The target is a DNA polymerase III delta subunit C-terminal domain-containing protein from Vibrio ishigakensis: MLDELSSWLDKQGEGNMPELYKVLSAGAPLQLLEFGKKNDAFEQSLAAIEQFLQADFAHPNDFTSVVLKGDTISLLSAISISLLELQKSYFAPTQSVESHQTLRSLKSKLDYQQAFDMTQRLNQLVEQLTTHTGLNQELLISQWLIESKC

The starting binder is a 124-residue nanobody: QVQLVESGGGLVQTGDSLRLSCAASGRTISDYNMGWFRQAPGKERELVAAIYGRSGSTYYADFAKGRFTISRDNAKNMLYLRMSSLKPEDTAVYYCAAGLLLPDIYKESFYLYWGQGTQVTVSS

Computed backbone of the complex, before any changes:
């Protein structure tokens, strides 16, 4: 299925799509064509996480600004899938990580247990945000990011 | 939040020089890629010059190379653009912007915080 999709995309001129984006969009060829043209909010969200994990400064507001301005649930879900790819990369070469500069940087800043814990907490946050209303989303999203430095 | 305030714009003659300043508050500018963008009437906003936050390396659009110089003063939290040999086609609103530390420093969409802009008008 992914191989058939990759072949179809090559015929449409989209065969150079980054490997991570193929994983994020599996099974949706028309969405992949639009997705592959632009997804700056997703790239900004990963960069904000990476910058927060830098040793000397912490700006959770950059991350919350990006995800709350965009499609919050879709962005957080895409981050969760990216963290799953990161987890795989500790045990085997993972092209979606190796071909993505920000994910390579995150790999150097996190060990496997940290990436696992971040993913588990993020999945819980996404579930909480999709099943409840009236929550302070900025606070909860900020807390998720802050806890990743434990 | 990062707040950015541009100054130094105005009306000048062809061949003149002008220095734009951008005062940043709320965050240290070396934590961001910093850029100057411009927008002429009826045109899309375009990058003029940028500085990588981590390395301090600079990037220039082709039309700016050799005429414009971007610089920063991290102690004063200021970004500058020195423009020389100004031409009428440099007439635009100039914006200071702060972006995440991504390598594609020329992409406008990677800049999260923007100033209000300062007008530069270059007469014949």
């Amino acid at each position: 299925m992914l191989d058939e999709l990759s072949s179809w995309l090559d015929k449409q001129g989209e065969g150079n799509m980054p490997e991570l984006y193929k994983v994020l969009s599996a099974g949706a060829p028309l969405q992949l064509l639009e997705f592959g043209k632009k997804n700056d909010a997703f790239e900004q969200s990963l960069a904000a996480i990476e910058q927060f994990l830098q040793a000397d400064f912490a700006h959770p507001n950059d991350f919350t600004s990006v995800v709350l301005k965009g499609d919050t649930i879709s962005l957080l879900s895409a981050i969760s899938i990216s963290l799953l790819e990161l987890q795989k990369s500790y045990f085997a070469p993972t092209q979606s990580v190796e071909s993505h500069q920000t994910l390579r940087s995150l790999k150097s800043k996190l060990d496997y247990q940290q990436a696992f814990d971040m993913t588990q907490r993020l999945n819980q946050l996404v579930e909480q945000l999709t099943t409840h209303t009236g929550l302070n989303q900025e606070l909860l999203i900020s807390q998720w990011l802050i806890e990743s430095k434990c | 939040q990062v707040q950015l305030v541009e100054s130094g714009g105005g009306l000048v003659q062809t061949g003149d020089s002008l220095r734009l300043s951008c005062a940043a508050s709320g965050r240290t500018i070396s934590d961001y890629n910093m850029g100057w963008f411009r927008q002429a009437p009826g045109k899309e906003r375009e990058l003029v010059a940028a500085i990588y936050g981590r390395s301090g390396s600079t990037y220039y659009a082709d039309f700016a190379k050799g005429r414009f110089t971007i610089s920063r003063d991290n102690a004063k939290n200021m970004l500058y653009l020195r423009m020389s040999s100004l031409k009428p086609e440099d007439t635009a609103v100039y914006y200071c912007a702060a972006g995440l530390l991504l390598p594609d420093i020329y992409k406008e969409s990677f800049y999260l915080y923007w100033g209000q802009g300062t007008q530069v008008t270059v007469s014949s």

The target site is mostly helical. It offers small hydrophobic side chains (Ala47, Ala48, Val66), glutamines (Gln44, Gln51, Gln101), acidic residues (Asp40, Glu43, Glu50, Asp62) and the basic Lys69, while a loop contributes Gln54, Phe57 and His59.

All structures and binding effects here are computed, not measured. Numbering is sequential along each chain and follows no antibody scheme. Each variant is made from, and compared with, the best design so far, called the incumbent.

## Variant 1: L100F/F110G/L112E

These mutations in the binder's CDR3 enlarge Leu100, remove the ring of Phe110 and give Leu112 a negative charge. The starting design has no reliable placement on the target, so its contacts are unknown. Predicted engagement of the target wanes. The variant cannot be placed either, and no single mutation can be blamed.

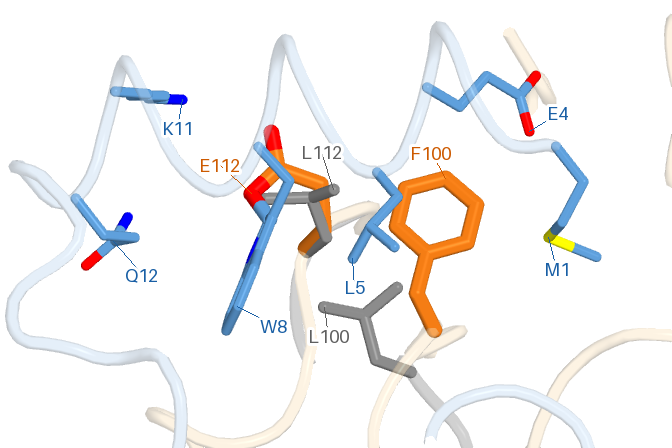
L100F and L112E near target Leu5, Trp8 and Lys11, with the old binder laid onto the new pose, old side chains gray, new ones orange and target residues blue. In every panel, a dashed line is a polar contact in that particular model; the description keeps to bonds found in a majority of the models.

## Variant 2: Y113E

Binder Tyr113, a CDR3 residue with no assignable partner, becomes glutamate. From what the model says, Y113E likely diminishes binding. The binding geometry stays uncertain, so contacts offer no explanation.

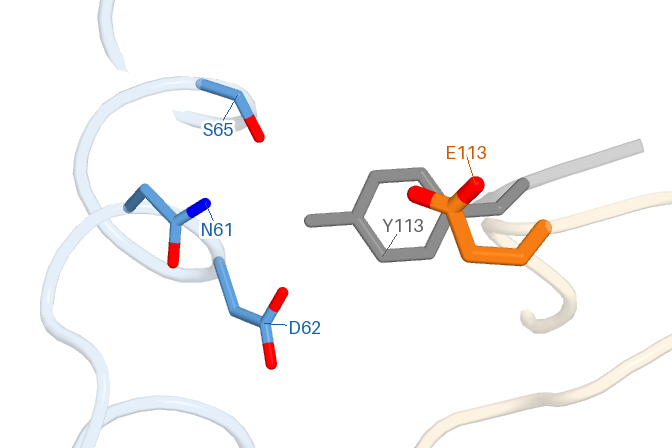
Y113E with target Asn61, Asp62 and Ser65.

## Variant 3: D31Y/R54H/Y113K

One mutation falls in each CDR, at binder Asp31, Arg54 and Tyr113, none of which has established contacts. The combination seems to hurt predicted binding. No dependable pose emerges, and the three effects cannot be separated.

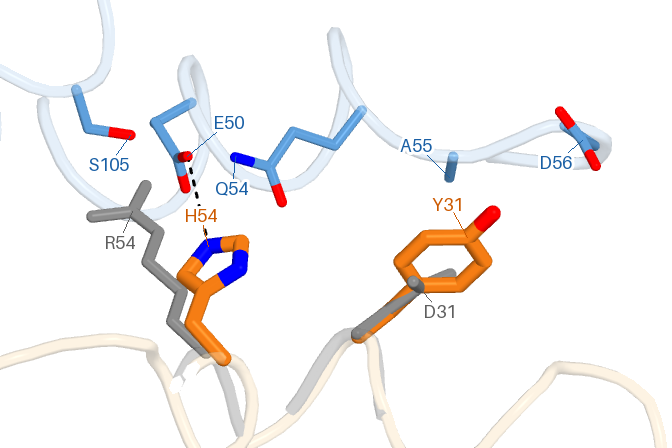
D31Y and R54H near target Glu50, Gln54 and Asp56, with the old binder laid onto the new pose.

## Variant 4: L100I/L102F/Y111N

In CDR3, two leucines change shape and Tyr111 becomes a small amide, again at positions with no known partners. The variant's predicted affinity decreases. The model still cannot settle on a complex, leaving the cause open.

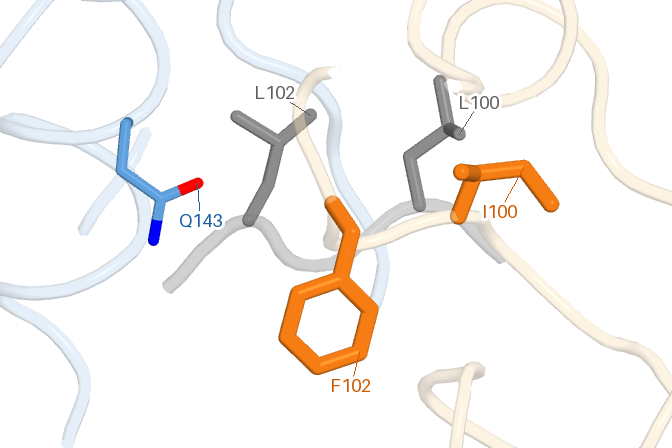
L100I and L102F near target Gln143, with the old binder laid onto the new pose.

## Variant 5: F110H

Binder Phe110 in CDR3, its contacts undefined, takes a smaller, more polar ring. Given F110H, modelled binding drops. There is no trustworthy pose to interpret, and the starting design remains the incumbent.

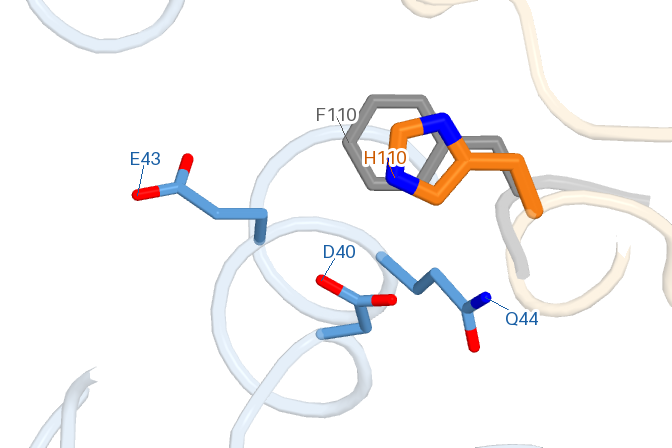
F110H with target Asp40, Glu43 and Gln44.

## Variant 6: P103D

Binder Pro103 in CDR3, likewise without a known partner, becomes aspartate. Predicted engagement intensifies, and this variant becomes the incumbent.

The nanobody now adopts a definable pose, yet Asp103 only grazes target Gln101. So little contact suggests an indirect benefit. Proline restricts the backbone and lacks an amide hydrogen, so replacing it may let CDR3 take a shape that fits the site.

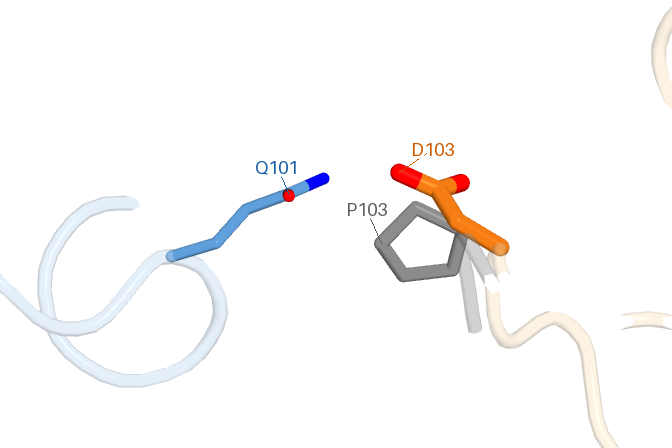
P103D with target Gln101.

## Variant 7: Y113R

Arginine replaces binder Tyr113, which in the incumbent hydrogen-bonds to target Asp62 and rests against it. The model indicates that Y113R likely diminishes binding greatly. The defined pose is lost. Although arginine looks a natural partner for aspartate, the site also holds Lys69, which could repel it.

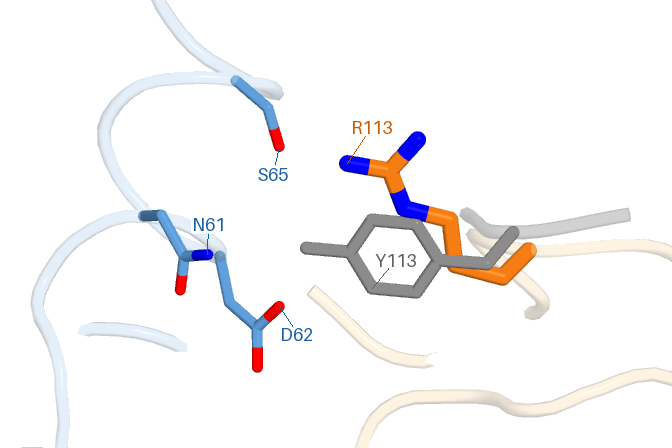
Y113R with target Asn61, Asp62 and Ser65.

## Variant 8: Y113V

The same tyrosine, bonded to target Asp62, becomes valine. The change seems to hurt predicted binding badly, and the binder again has no reliable placement. Valine is short and has no polar group, which suggests that this position needs to reach a partner and make a polar interaction.

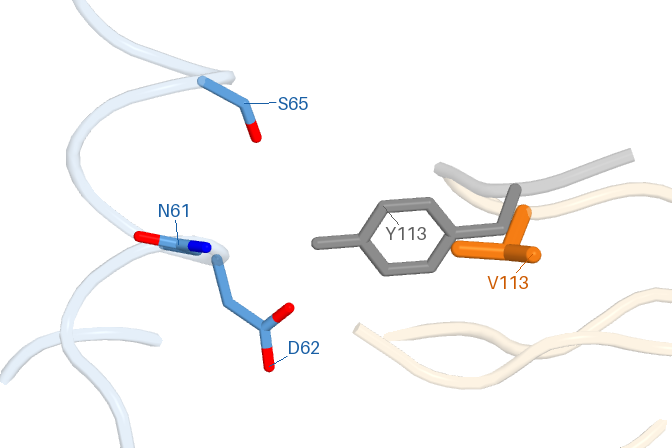
Y113V with target Asn61, Asp62 and Ser65.

## Variant 9: Y32H/Y52N/Y106I

Three binder tyrosines change. Tyr32 in CDR1 hydrogen-bonds to and lies against target Asp62, whereas Tyr52 in CDR2 and Tyr106 in CDR3 make no lasting contact. Predicted affinity increases, and all three mutations join P103D in the incumbent.

His32 only brushes Asp62, and neither Asn52 nor Ile106 engages the target consistently. The gains lie elsewhere: the backbone of binder Leu101 hydrogen-bonds to target Gln51, and binder Leu102 settles against Glu50 and Gln51. Meanwhile binder Leu100 and Leu102 leave target Gln44, and binder Arg54 loses its salt bridge to Glu50. CDR3 appears to find a better seat, though no one mutation can take the credit.

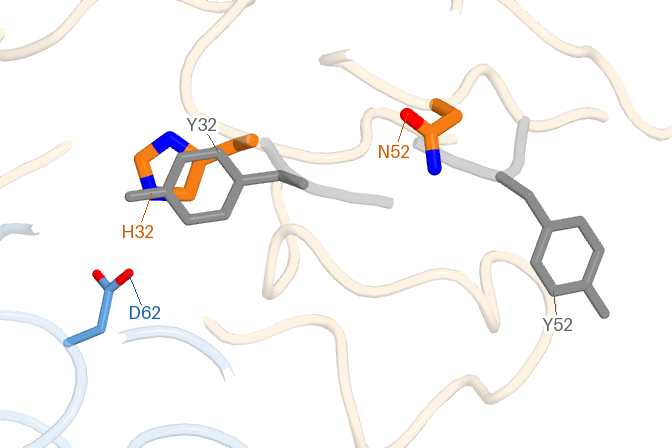
Y32H and Y52N with target Asp62.

## Variant 10: H32Y/D103P/I106Y

These reversions leave Y52N as the only difference from the start. Of the outgoing binder residues, His32 skims target Asp62, while Asp103 and Ile106 have no steady partner. Modelled binding drops sharply.

Tyr32 regains its hold on Asp62, Pro103 grazes target Gln101, and binder Ser109 hydrogen-bonds to Asp40. Binder Leu100 and Leu102 return to target Gln44, Leu102 gives up Glu50 and Gln51, and binder Phe110 leaves Ala47. Y52N alone is evidently insufficient, and residues with little target contact probably influence how CDR3 sits.

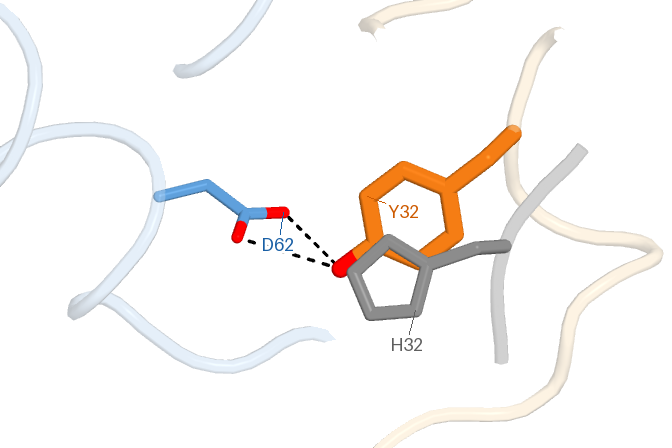
H32Y with target Asp62.

## Variant 11: R27Y/L101F/Y113Q

All three outgoing binder residues touch the target. Arg27 in CDR1 lies against His59 and forms a salt bridge with Asp62, Leu101 meets Gln51 through packing and a backbone hydrogen bond, and Tyr113 bonds to Asp62. Predicted engagement wanes severely, and no credible pose remains. Losing the salt bridge is a plausible cause, but any of the mutations could contribute.

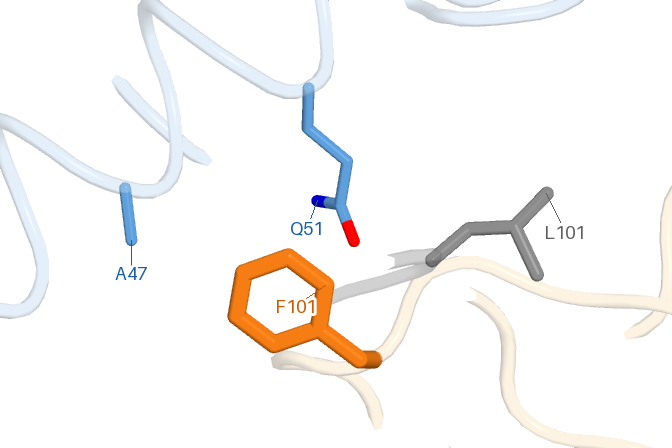
L101F with target Ala47 and Gln51.

## Variant 12: L100Y

Tyrosine replaces binder Leu100, which nestles among target Ala47, Ala48, Gln51 and Asp62. According to the model, L100Y likely weakens binding a great deal. The binder can no longer be placed with confidence. The alanines allow a close approach by leucine, and a long, rigid ring probably cannot fit the same space.

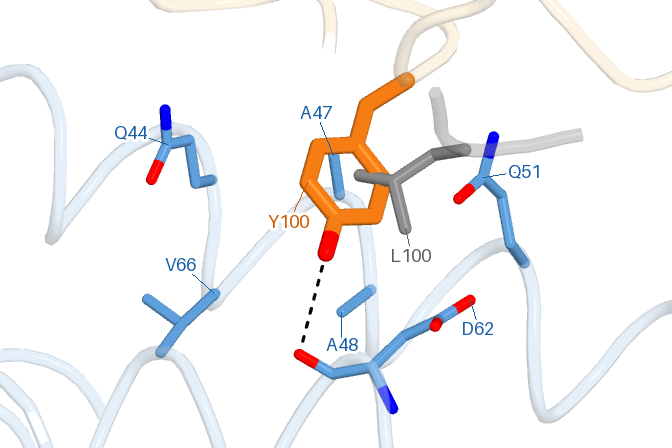
L100Y with target Gln44, Ala47, Ala48, Gln51, Asp62 and Val66.

## Variant 13: L102M

Binder Leu102, lying across target Ala47, Glu50 and Gln51, becomes methionine. The change seems to hurt predicted binding.

Met102 keeps only Ala47. Binder Leu100 moves off that alanine and onto Gln44, while binder Phe110 and Leu112 lose Ala47 and Gln44 respectively. New polar links from binder Lys107 and Ser109 to target Asp40 apparently do not compensate. Since both side chains are hydrophobic, leucine's branched shape is probably what matters.

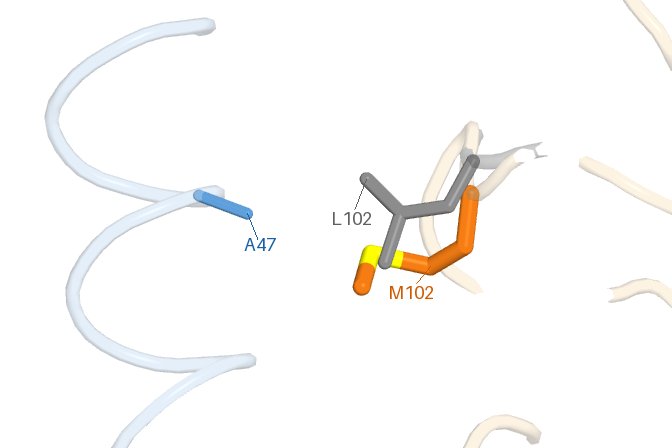
L102M with target Ala47, the old binder laid onto the new pose.

## Variant 14: R54Y

Binder Arg54 in CDR2, in only glancing contact with target Gln54, becomes tyrosine. Predicted affinity decreases steeply, and the pose becomes uncertain. That faint contact does not explain so large a loss. Arginine may supply longer-range attraction to this acidic site, or support the binder's own loops.

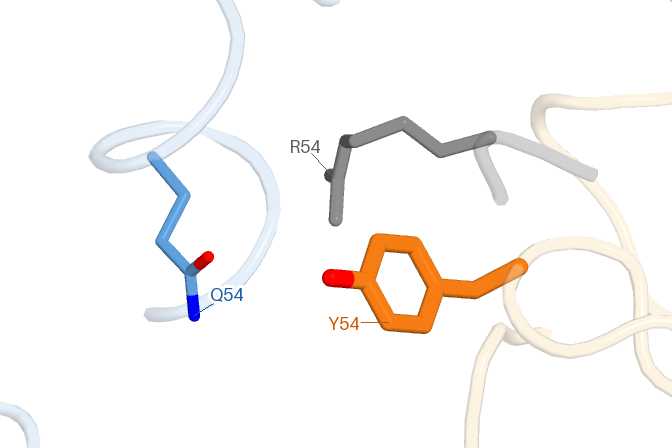
R54Y with target Gln54.

## Variant 15: L101I

Binder Leu101, which presses on target Gln51 and hydrogen-bonds to it through the backbone, becomes its isomer isoleucine. Given L101I, computed binding drops a long way.

The hydrogen bond survives, but the packing goes. Binder Leu100 trades target Ala47 and Gln51 for Gln44, binder Leu102 loses Glu50, and binder Lys107 and Ser109 again reach Asp40. Isoleucine branches closer to the backbone, which may push the loop out of its preferred seat.

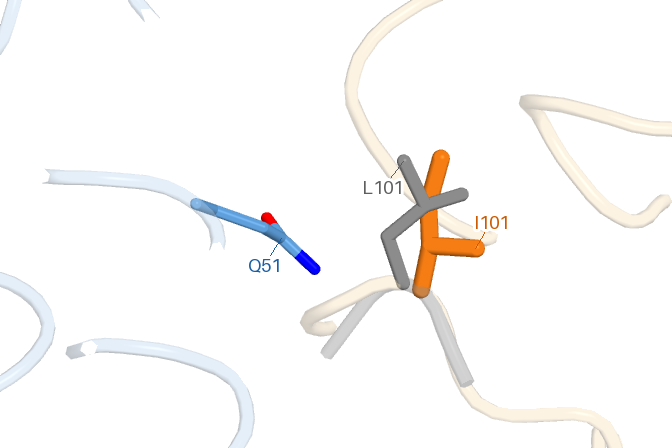
L101I with target Gln51, the old binder laid onto the new pose.

## Variant 16: R27L

Leucine replaces binder Arg27, the partner of target His59 and Asp62. Predicted engagement wanes markedly. Leu27 finds no stable contact, binder Leu102 loses target Glu50, and binder Leu100 picks up Gln44. This single mutation suggests that arginine's reach and charge anchor CDR1, consistent with the earlier variant containing R27Y.

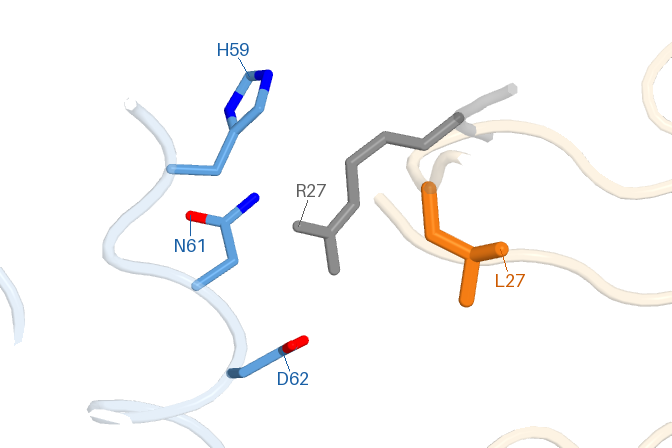
R27L with target His59, Asn61 and Asp62.

## Variant 17: Y113E

Glutamate replaces binder Tyr113, which here leans on target Asp62 and hydrogen-bonds to it. From what the model says, Y113E likely enhances binding, and it is carried into the incumbent.

Glu113 forms a salt bridge with target Lys69, a pairing unavailable to arginine, lysine, valine or glutamine. This plausibly outweighs the lost Asp62 contact. The same mutation lowers predicted binding in the starting design, perhaps because the charge pair pays off only once the rest of the binder is seated.

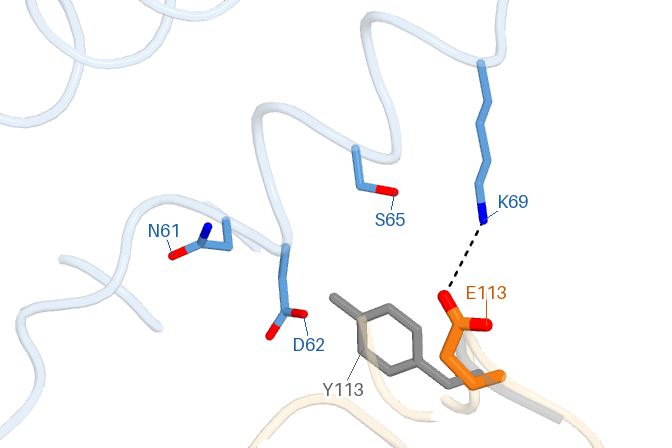
Y113E with target Asn61, Asp62, Ser65 and Lys69.

## Variant 18: L100I/L102V/L112I

Three CDR3 leucines become beta-branched residues. Binder Leu100 touches target Ala47, Ala48, Gln51 and Asp62; Leu102 touches Ala47, Glu50 and Gln51; and Leu112 touches Gln44, Asp62 and Val66. The combination seems to hurt predicted binding heavily.

Ile112 keeps its partners, but Ile100 exchanges Asp62 for Gln44, and the shorter Val102 scarcely reaches Ala47 and Gln51. Binder Leu101 loses its backbone hydrogen bonds to target Gln51 and Gln54 and its contact with Phe57. Binder Arg27, His32 and Glu113 gain hydrogen bonds to target Asn61, Asp62 and Ser65 respectively. Disruption around Leu101 probably outweighs these gains, though the mutations' shares are unknown.

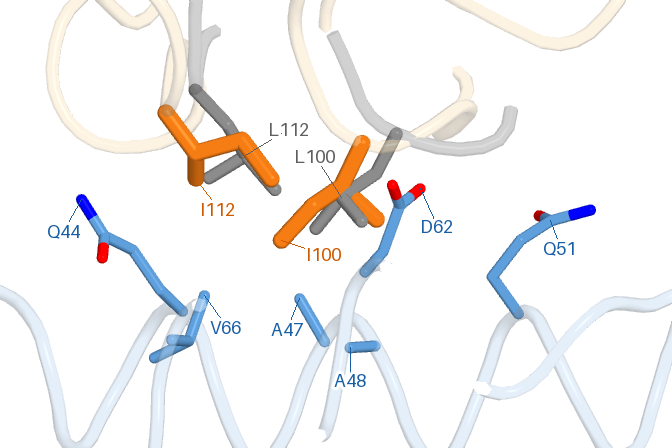
L100I and L112I with target Gln44, Ala47, Ala48, Gln51, Asp62 and Val66.

## The resulting design

The best design overall is variant 17, carrying Y32H/Y52N/P103D/Y106I/Y113E: QVQLVESGGGLVQTGDSLRLSCAASGRTISDHNMGWFRQAPGKERELVAAINGRSGSTYYADFAKGRFTISRDNAKNMLYLRMSSLKPEDTAVYYCAAGLLLDDIIKESFYLEWGQGTQVTVSS

It is predicted to bind far better than the start, with moderate confidence in the modelled interface.

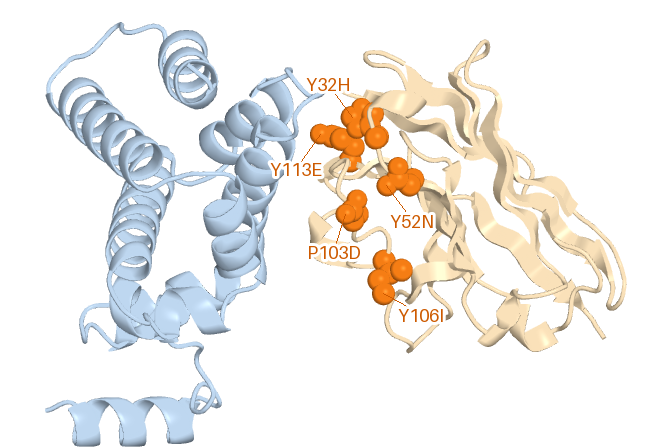
The whole final complex, with the target pale blue, the binder pale orange and side chains that differ from the start as orange spheres.

## What this target wants

The predictions favor a CDR3 that lays leucines over the target's helical surface. Binder Leu100 and Leu102 cover the region around target Ala47 and Gln51, while Leu101 contacts Gln51 and Phe57 and bonds through its backbone to Gln51 and Gln54. Binder Phe110 adds packing against Ala47, and Leu112 against Gln44, Asp62 and Val66.

Around that core, they favor matched charges: binder Arg27 with target Asp62, and binder Glu113 with target Lys69. Hydrogen bonds from binder Gln1 to Ser65 and from the Ser109 backbone to Gln44 complete the interface. They also favor binder Asp103 over proline, keeping Arg54, and His32, Asn52 and Ile106 as a set, despite little direct contact at these positions.

The predictions argue against tyrosine at binder position 100, isoleucine at 101, methionine at 102, removing the charge at 27 or 54, and a positive or small hydrophobic residue at 113. Even conservative swaps among the core leucines are costly, and new contacts toward target Asp40 and Gln44 do not appear to repay packing lost around Ala47, Glu50 and Gln51.